The starting design is a 126-residue nanobody that lies across strands and an adjoining loop of its target, a DUF4280 domain-containing protein from Actinomycetes.

Target: MSGNLLTTAATVTCPHGGQATALPAQTRALAVGAPIDTQADLYTVAGCTFAVGGKPQPCVTIRWTGPSARIRAGGSPVLLQSSTGQCLSAEGVPQGPPNVTSVQQRVVGE

Starting design: EVQLVESGGGLVQPGGSLRLSCAASGRTSSIKAMAWYRQAPGKGRELVAGIFSNGITFYADSVKGRFTISRDNAKNTLYLQMNSLRPEDTAVYYCAAVLDVLDSSGNPTNRQEIYWGQGTLVTVSS

Predicted structure:
């Protein structure tokens, strides 16, 4: 799959409106002035209000499962706007895919 | 805001051990995750290990089995136990913390911000 590369400047949300922040695994490779995100990045989610049966079960992180097939940064596959993944609860329960709602438009990968 | 102060760096022979500390002060109850990064001469910063507030940990492949991240919440201190050190572990090690951004009324938003320490040097050399 091709698509725009994710950087730490991208906007990524969980299915419940929580916002994700990337702790980038590498900081040397940049796109449009920001570190390129990889499958090895540590993502944190804030502001998720998801609950099951009245019991809070917020998304806390993202596990990316479908990164770029061709491009690496810092030894890990880069993430693309088209990359697949799952937002996870603190217990590791998949709670739906991340939504990439804003991303730089100049650097494309596959 | 949070302030992060690293300590515990130094000179050590290959195969040796060091324990790094990062003392956090300020809005420490709002910390969602903490991490250790490192930066070797001529290279960019890279993630070494991370820990979520719920205790889930992550490690770079290059340090798995040798390094252990931990956090003492009562002392607001992040640790990195580094065993079996190699010359390629030589770097300045940085502590990082992820916190919620507050609005003008002091209430948490759904945005987060990363705070950094000043770093502590680890040199692995015979």
């Amino acid at each position: 799959m091709s698509g725009n590369l994710l950087t730490t400047a991208a906007t990524v949300t969980c299915p419940h409106g929580g916002q994700a922040t990337a702790l980038p695994a590498q900081t040397r490779a940049l796109a449009v002035g920001a570190p390129i995100d990889t499958q090895a990045d540590l993502y944190t989610v804030a502001g998720c209000t998801f609950a099951v049966g009245g019991k809070p079960q917020p998304c806390v992180t993202i596990r990316w499962t479908g990164p770029s097939a061709r491009i690496r940064a810092g030894g890990s596959p880069v993430l693309l706007q088209s990359s697949t993944g799952q937002c996870l609860s603190a217990e590791g329960v998949p709670q739906g895919p991340p939504n990439v709602t804003s991303v730089q438009q100049r650097v494309v990968g596959e | 805001e949070v302030q992060l102060v690293e300590s515990g760096g130094g000179l050590v022979q290959p195969g040796g051990s060091l324990r790094l500390s990062c003392a956090a002060s300020g809005r420490t109850s709002s910390i969602k995750a903490m991490a250790w990064y490192r930066q070797a001469p001529g290279k960019g910063r890279e993630l070494v290990a991370g820990i979520f507030s719920n205790g889930i940990t992550f490690y770079a492949d290059s340090v798995k089995g040798r390094f252990t991240i931990s956090r003492d919440n009562a002392k607001n201190t992040l640790y990195l136990q580094m065993n079996s050190l190699r010359p390629e572990d030589t770097a300045v090690y940085y502590c990082a913390a992820v916190l919620d951004v507050l609005d003008s009324s002091g209430n948490p938003t759904n945005r987060q911000e990363i705070y950094w320490g000043q770093g502590t040097l680890v040199t692995v050399s015979s």

Numbering is sequential along each chain. The binder's framework residues Y37, G42, R45 and L47 hydrogen-bond to the target loop spanning P24 to R28. In CDR2, F52 rests on target L42, T44 and T61, and F58 also meets L42. In CDR3, V98 and I114 cover target L23, N110 lies against target Q19, and Q112 hydrogen-bonds to target T21 and T44. All structures and binding outcomes here are computed, not measured.

After F52Y/R111N/Q112K, how well does this binder bind? Probably far less well than before. The mutant cannot be placed reliably, so its contacts are unknown. Tyrosine adds a hydroxyl to a packed ring and lysine removes a hydrogen-bonding amide, so either could be responsible. Binder R111 has no steady contact to lose.

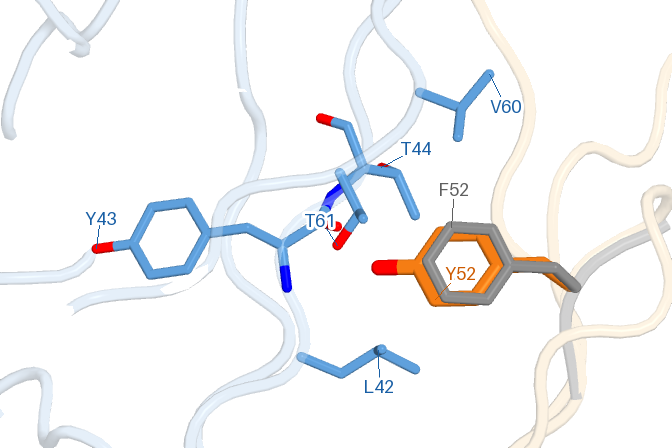
F52Y laid onto the parent's pose near target L42, T44 and T61, with the old side chain gray, the new one orange and the target blue. Dashes in these pictures mark polar contacts in a single prediction; a bond that most other predictions lack is treated as absent in the text.

What happens to binding when the binder carries N54G/F58V? It probably deteriorates. Glycine gives up a faint contact with target A90, while V58 still reaches target L42. A floppier CDR2 or a smaller hydrophobic surface may explain the loss.

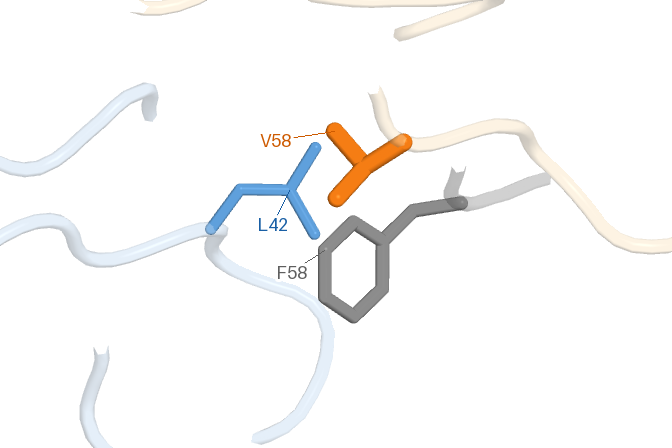
F58V beside target L42.

How does N110H/R111H/I114S affect complex formation? It is predicted to be strongly disfavoured. No dependable placement emerges. In the parent, N110 meets target Q19 and I114 covers target L23; small, polar serine would plausibly shield that leucine poorly, though the histidines may also matter.

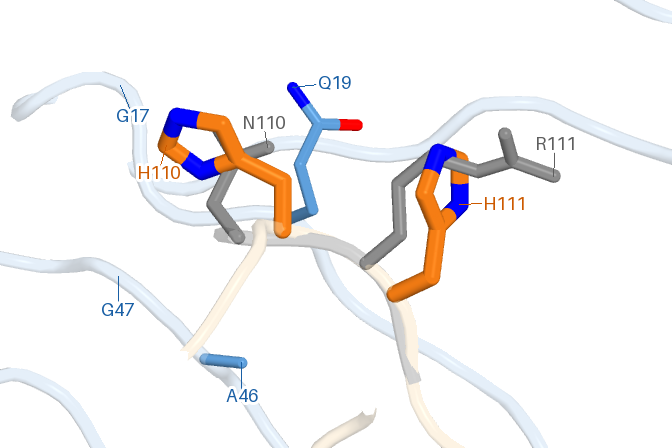
N110H/R111H near target G17, Q19 and A46.

Is K32T/F52I predicted to strengthen or weaken binding? It is predicted to strengthen it greatly, and this mutant becomes the parent. I52 keeps the ring's partners, target L42, T44 and T61, and binder N54 settles against target A90. Neither residue at binder position 32 makes steady contact. A compact, branched side chain at 52 thus seems to fit the strands better, although the mutations are not tested separately.

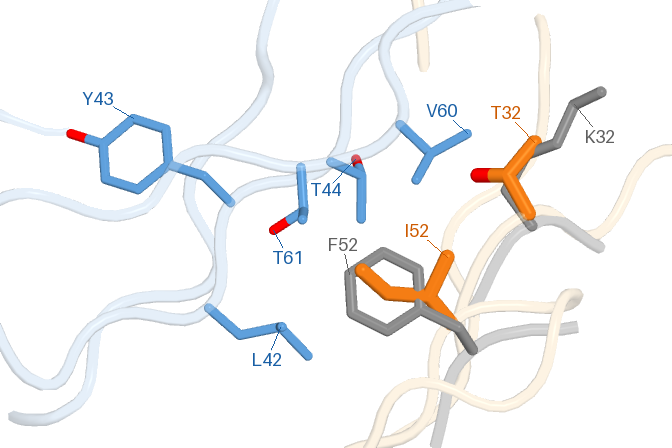
K32T/F52I with target L42, T44 and T61.

How well does the binder bind after I51V/N54D/I56L? Probably about as well as before, and the parent stays. V51 still grazes target L42, D54 keeps target A90, and the side chain at 56 shifts from A90 to target T61. These modest changes in shape, and the added charge, appear tolerated.

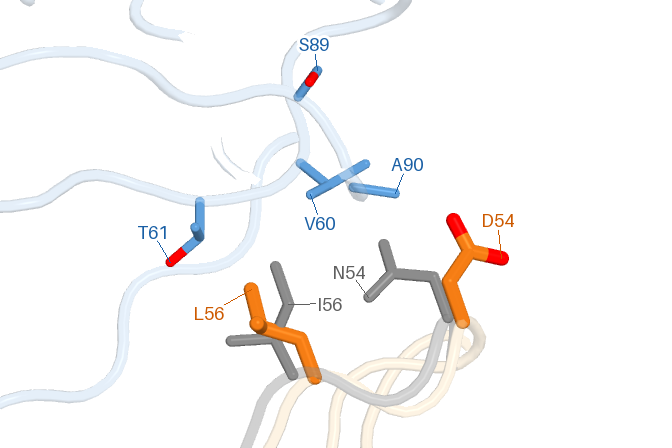
N54D/I56L near target V60, T61 and A90.

What does carrying G50A/I52T/I56E do to binding? Binding probably deteriorates sharply. T52 loses hold of target L42, T44 and T61, and E56 leaves target A90, while A50, like glycine, only brushes L42. Replacing hydrophobic side chains with polar ones seems to undo much of CDR2's packing.

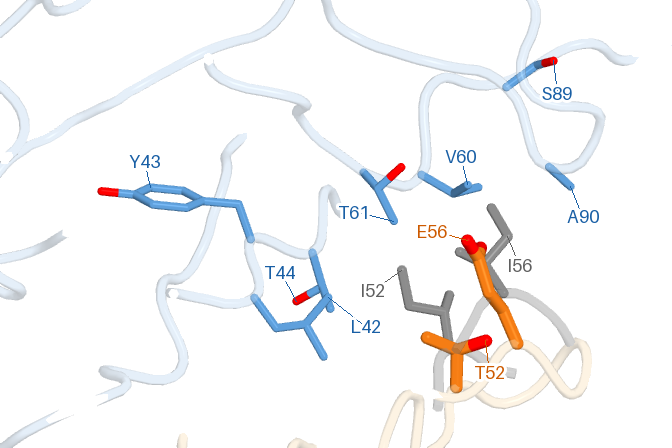
I52T/I56E near target L42, T44, T61 and A90.

What is the effect of I52F/F58V on complex formation? It is predicted to be heavily disfavoured. Yet the restored ring adds target Y43 to its neighbours, V58 sits closer against target L42, and binder Y37 gains target L23. The contacts do not explain the loss, but it agrees with a preference for isoleucine at 52.

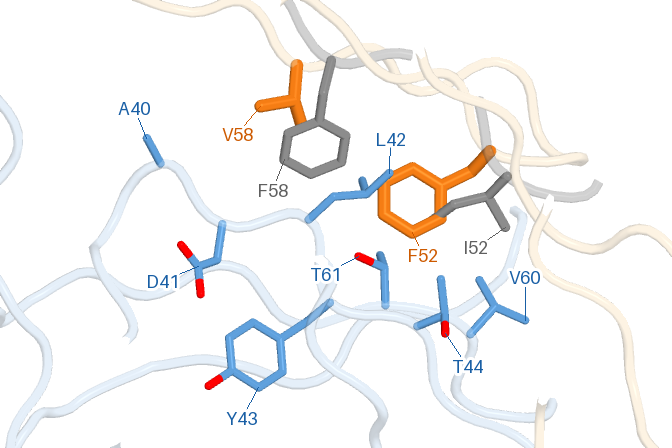
I52F/F58V with target L42, Y43, T44 and T61.

Should G50T/N54D strengthen or weaken binding? It is predicted to weaken it greatly. T50 presses on target L42, which glycine only skims, and D54 stays on target A90. Since N54D appears in an earlier neutral mutant, crowding at binder position 50 is the likelier cause.

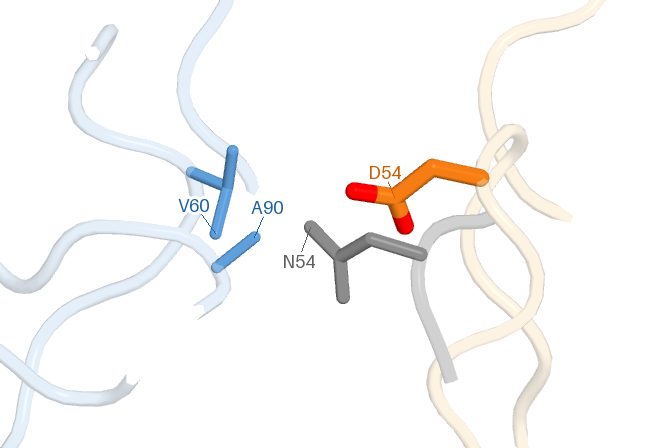
N54D beside target V60 and A90.

After T32Y/N54V/Q112N, how well does the nanobody bind? Probably less well. Y32 gains target A46 and V54 adds target V60, among other new contacts. The shorter N112, however, keeps its hydrogen bond to target T21 while losing target T44 and A46. That lost reach may outweigh the gains.

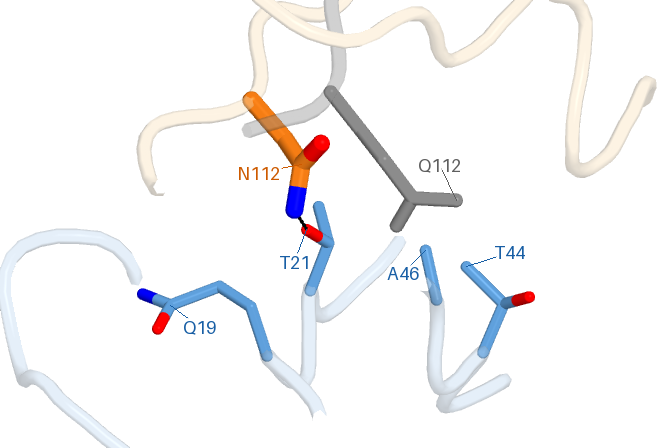
Q112N among target Q19, T21, T44 and A46.

What becomes of binding when the binder carries I51E/I52T? It probably deteriorates severely. E51 grazes target L42 much as isoleucine does, but T52 leaves target T61 and only brushes target L42 and T44. Binder I56 picks up T61, evidently without making up the difference. Threonine is branched like isoleucine but smaller and more polar, and it again seems unable to fill this site. A charge at 51, a position that usually faces a nanobody's core, may also unsettle CDR2.

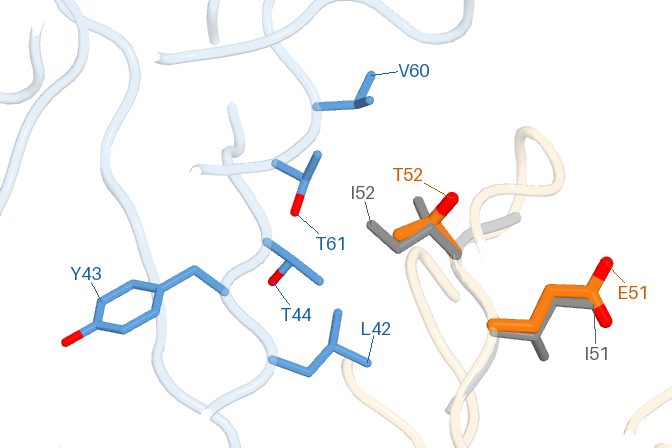
I51E/I52T near target L42, T44 and T61.

How does N54T/F58V/N110R affect complex formation? It is predicted to be favoured, and this mutant becomes the parent. R110 trades contact with target Q19 for a hydrogen bond to the backbone of target G17, a suitable task for a long donor. T54 keeps target A90, and V58 rests on target L42. Arginine is a plausible contributor, given that F58V also occurs in poorer mutants, but its effect is not isolated.

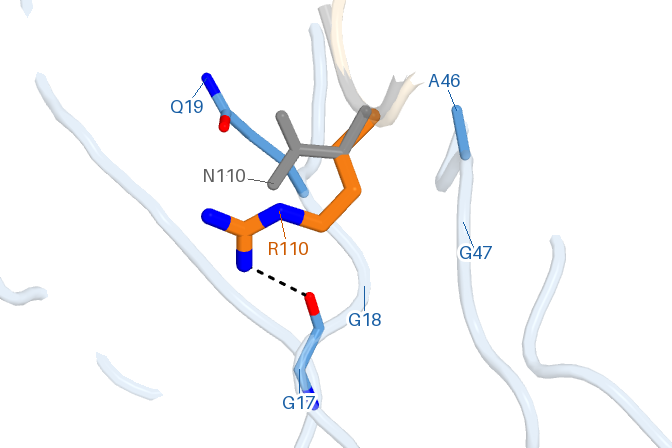
N110R near target G17, G18 and Q19.

Is I56V/Q112F expected to strengthen or weaken binding? It is predicted to weaken it greatly. F112 lies against target Q19, T21 and A46, but its ring cannot make glutamine's hydrogen bonds to target T21 and T44. The smaller V56 hardly reaches target A90. Binder I52 and T54 both gain target V60, while I52 slips off target T61. Losing the polar partner of the target threonines is a likely cost, and the shift in CDR2 may add to it.

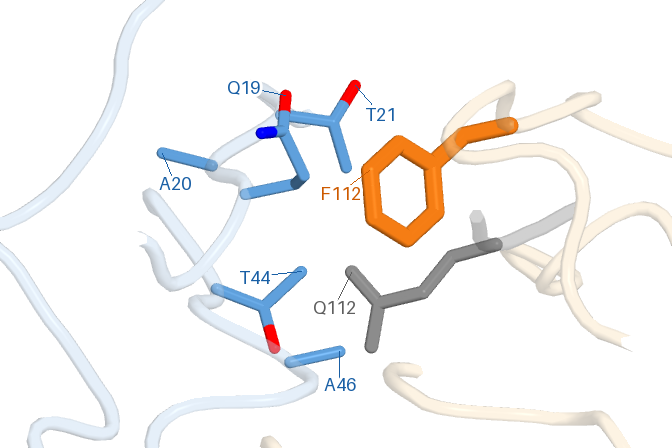
Q112F among target Q19, T21, T44 and A46.

With I51P/I56F, how well does this binder bind? Probably far less well than before. P51 meets target L42 and T44, F56 moves from target A90 to target T61 and L88, and the binder's framework gains some packing. But binder I52 loses L42, T44 and T61 altogether. Proline may distort the strand leading into CDR2, or the new ring may crowd I52 out; in either case the new contacts seem a poor exchange.

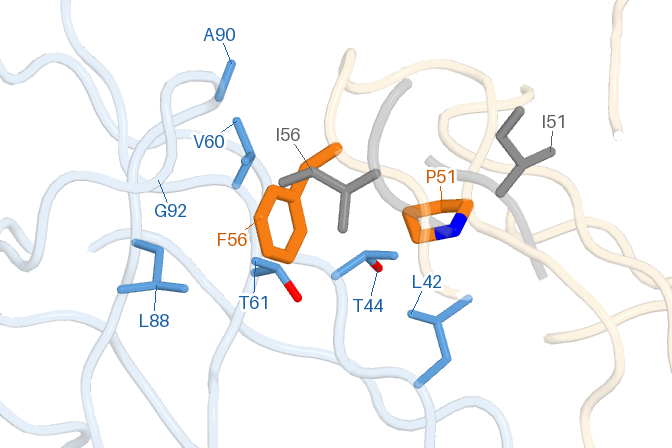
I51P/I56F near target L42, T44, T61 and L88.

What happens to binding with I52Y/R110N? It probably deteriorates sharply. Y52 keeps isoleucine's partners and adds hydrogen bonds to target T61 and the backbone of target Y43. N110 gives up the bond to target G17 and returns to target Q19. That lost bond may matter, while the contacts at 52 offer no explanation. Still, every mutant that puts a ring at 52 fares badly, which suggests that the bulk carries a cost.

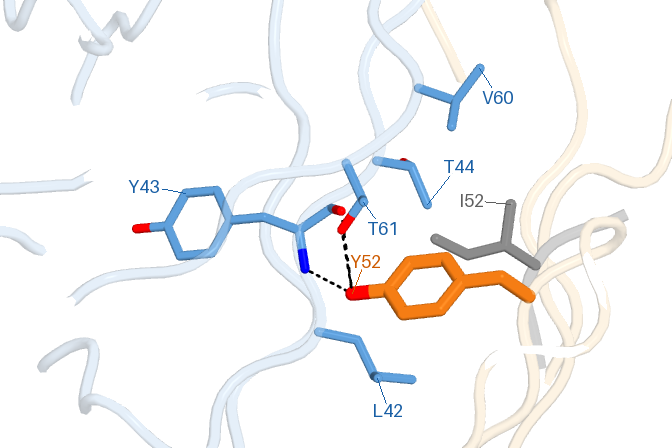
I52Y with target L42, Y43, T44 and T61.

What does R110N/Q112R/I114L do to complex formation? It is predicted to be strongly disfavoured. Each mutation gives something up. N110 loses the hydrogen bond to target G17, R112 holds target T21 but leaves target T44 and A46, and L114 only skims target L23. Leucine is as hydrophobic as isoleucine, so shape seems to count at 114, though the blame cannot be divided among the three.

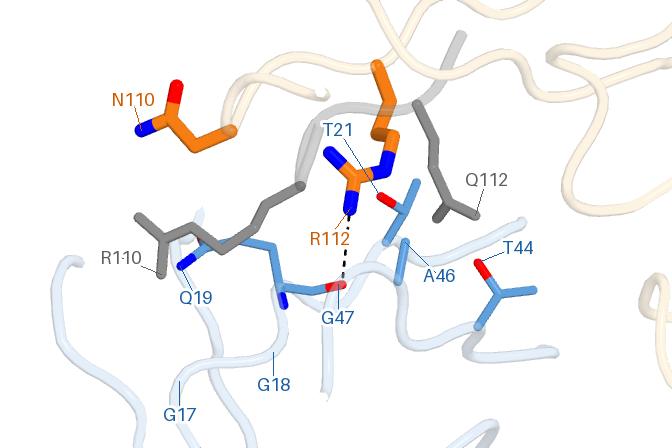
R110N/Q112R near target G17, Q19, T21 and T44.

Does L99G/S104D strengthen or weaken binding? It is predicted to strengthen it, and this mutant becomes the parent. Neither position has a steady target contact before or after, so the effect looks indirect. Binder T32 and A33 now rest on target T44, and T32 hydrogen-bonds to it. Meanwhile I52 leaves T44, I56 leaves target A90, and Q112 loses its bond to target T21. Glycine's flexibility or aspartate's charge may let CDR3 rearrange so that CDR1 can approach the target.

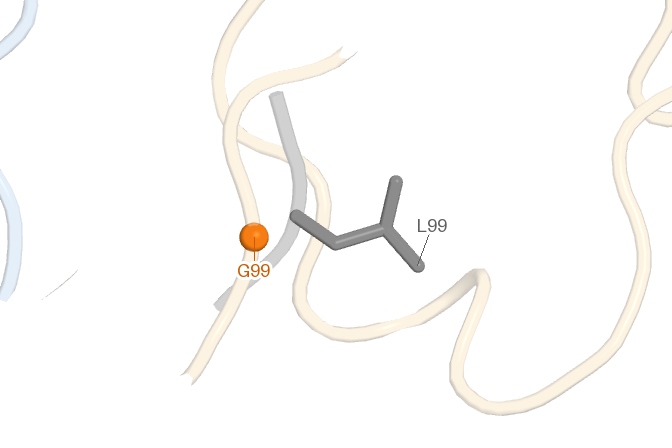
L99G, with no target residue close enough to be drawn.

After A33Q/R110L/R111I, how well does the nanobody bind? Probably far less well. The modelled complex is too uncertain to read contacts from. In the parent, A33 sits against target T44, where glutamine may not fit, and R110 donates a hydrogen bond to target G17, which leucine's side chain cannot do. Binder R111 only brushes target T11, so it has less to lose directly.

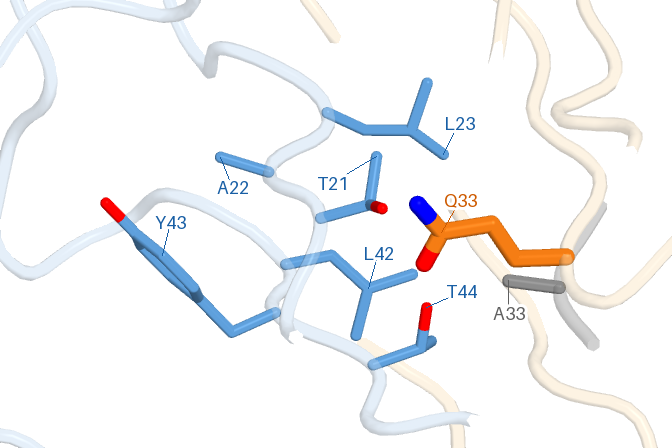
A33Q near target T21, L23, L42 and T44.

What happens to binding when the binder carries Q112N/I114Y? It probably deteriorates greatly. N112 trades target A46 for a hydrogen bond to target T21, and Y114 stays on target L23 while bonding to the backbone of target A22. Other packing shifts too: binder A33 gains L23 as Y37 loses it, and CDR2 gains target V60 and T61. Binder T32, however, loses both its packing and its hydrogen bond with target T44. The new bonds may come at the price of pulling CDR1 off that threonine.

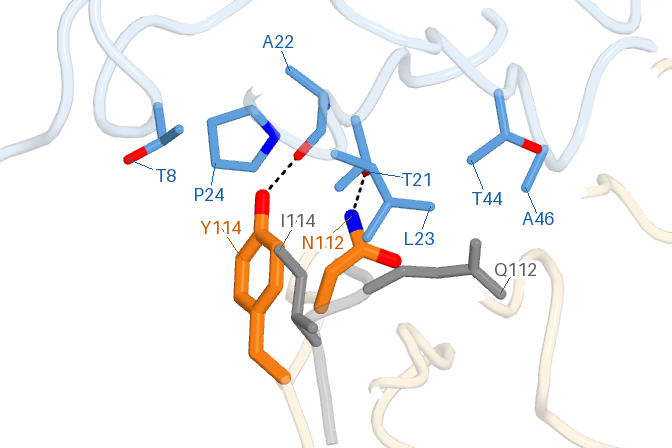
Q112N/I114Y near target T21, A22, L23 and A46.

The best design overall is the L99G/S104D mutant, which carries K32T/F52I/N54T/F58V/L99G/S104D/N110R relative to the start. It is predicted to bind far better than the starting design, and its interface is modelled with confidence.

Final design: EVQLVESGGGLVQPGGSLRLSCAASGRTSSITAMAWYRQAPGKGRELVAGIISTGITVYADSVKGRFTISRDNAKNTLYLQMNSLRPEDTAVYYCAAVGDVLDDSGNPTRRQEIYWGQGTLVTVSS

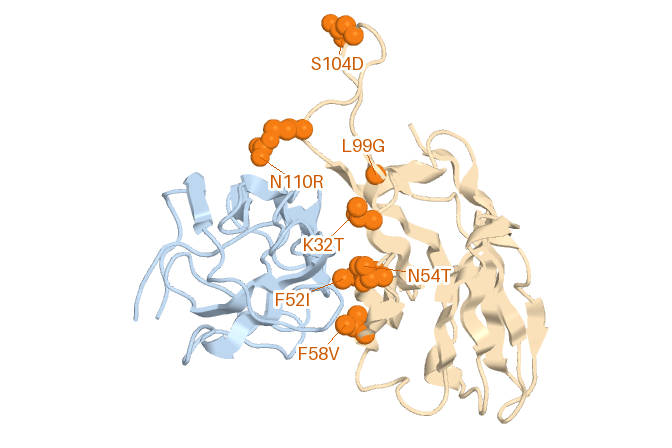
The whole final complex, with the target pale blue, the binder pale orange and the side chains that differ from the start as orange spheres.

The predictions favour a binder whose framework, through Y37, G42, R45 and L47, hydrogen-bonds along the target loop from P24 to R28, largely by way of backbone atoms; no mutant tests those positions. Over the target strands they favour compact side chains: isoleucine at binder position 52 against target L42 and T61, and small residues at 32 and 33 against target T44, with threonine at 32 supplying a hydrogen bond. Valine at 58 suffices for target L42, and position 54, beside target V60 and A90, appears to accept several small side chains. In CDR3 the favoured set is V98 and I114 over target L23, glutamine at 112 beside target A46, and arginine at 110 reaching the backbone of target G17, with G99 and D104 together apparently helping from outside the interface.

The predictions disfavour mutants with a ring or a polar residue at 52, anything larger than glycine at 50, proline or a charge at 51, or a replacement for Q112 or I114, though each is seen only alongside other mutations. Added contacts alone are a poor guide, since several mutants gain packing or hydrogen bonds and are still predicted to bind far less well.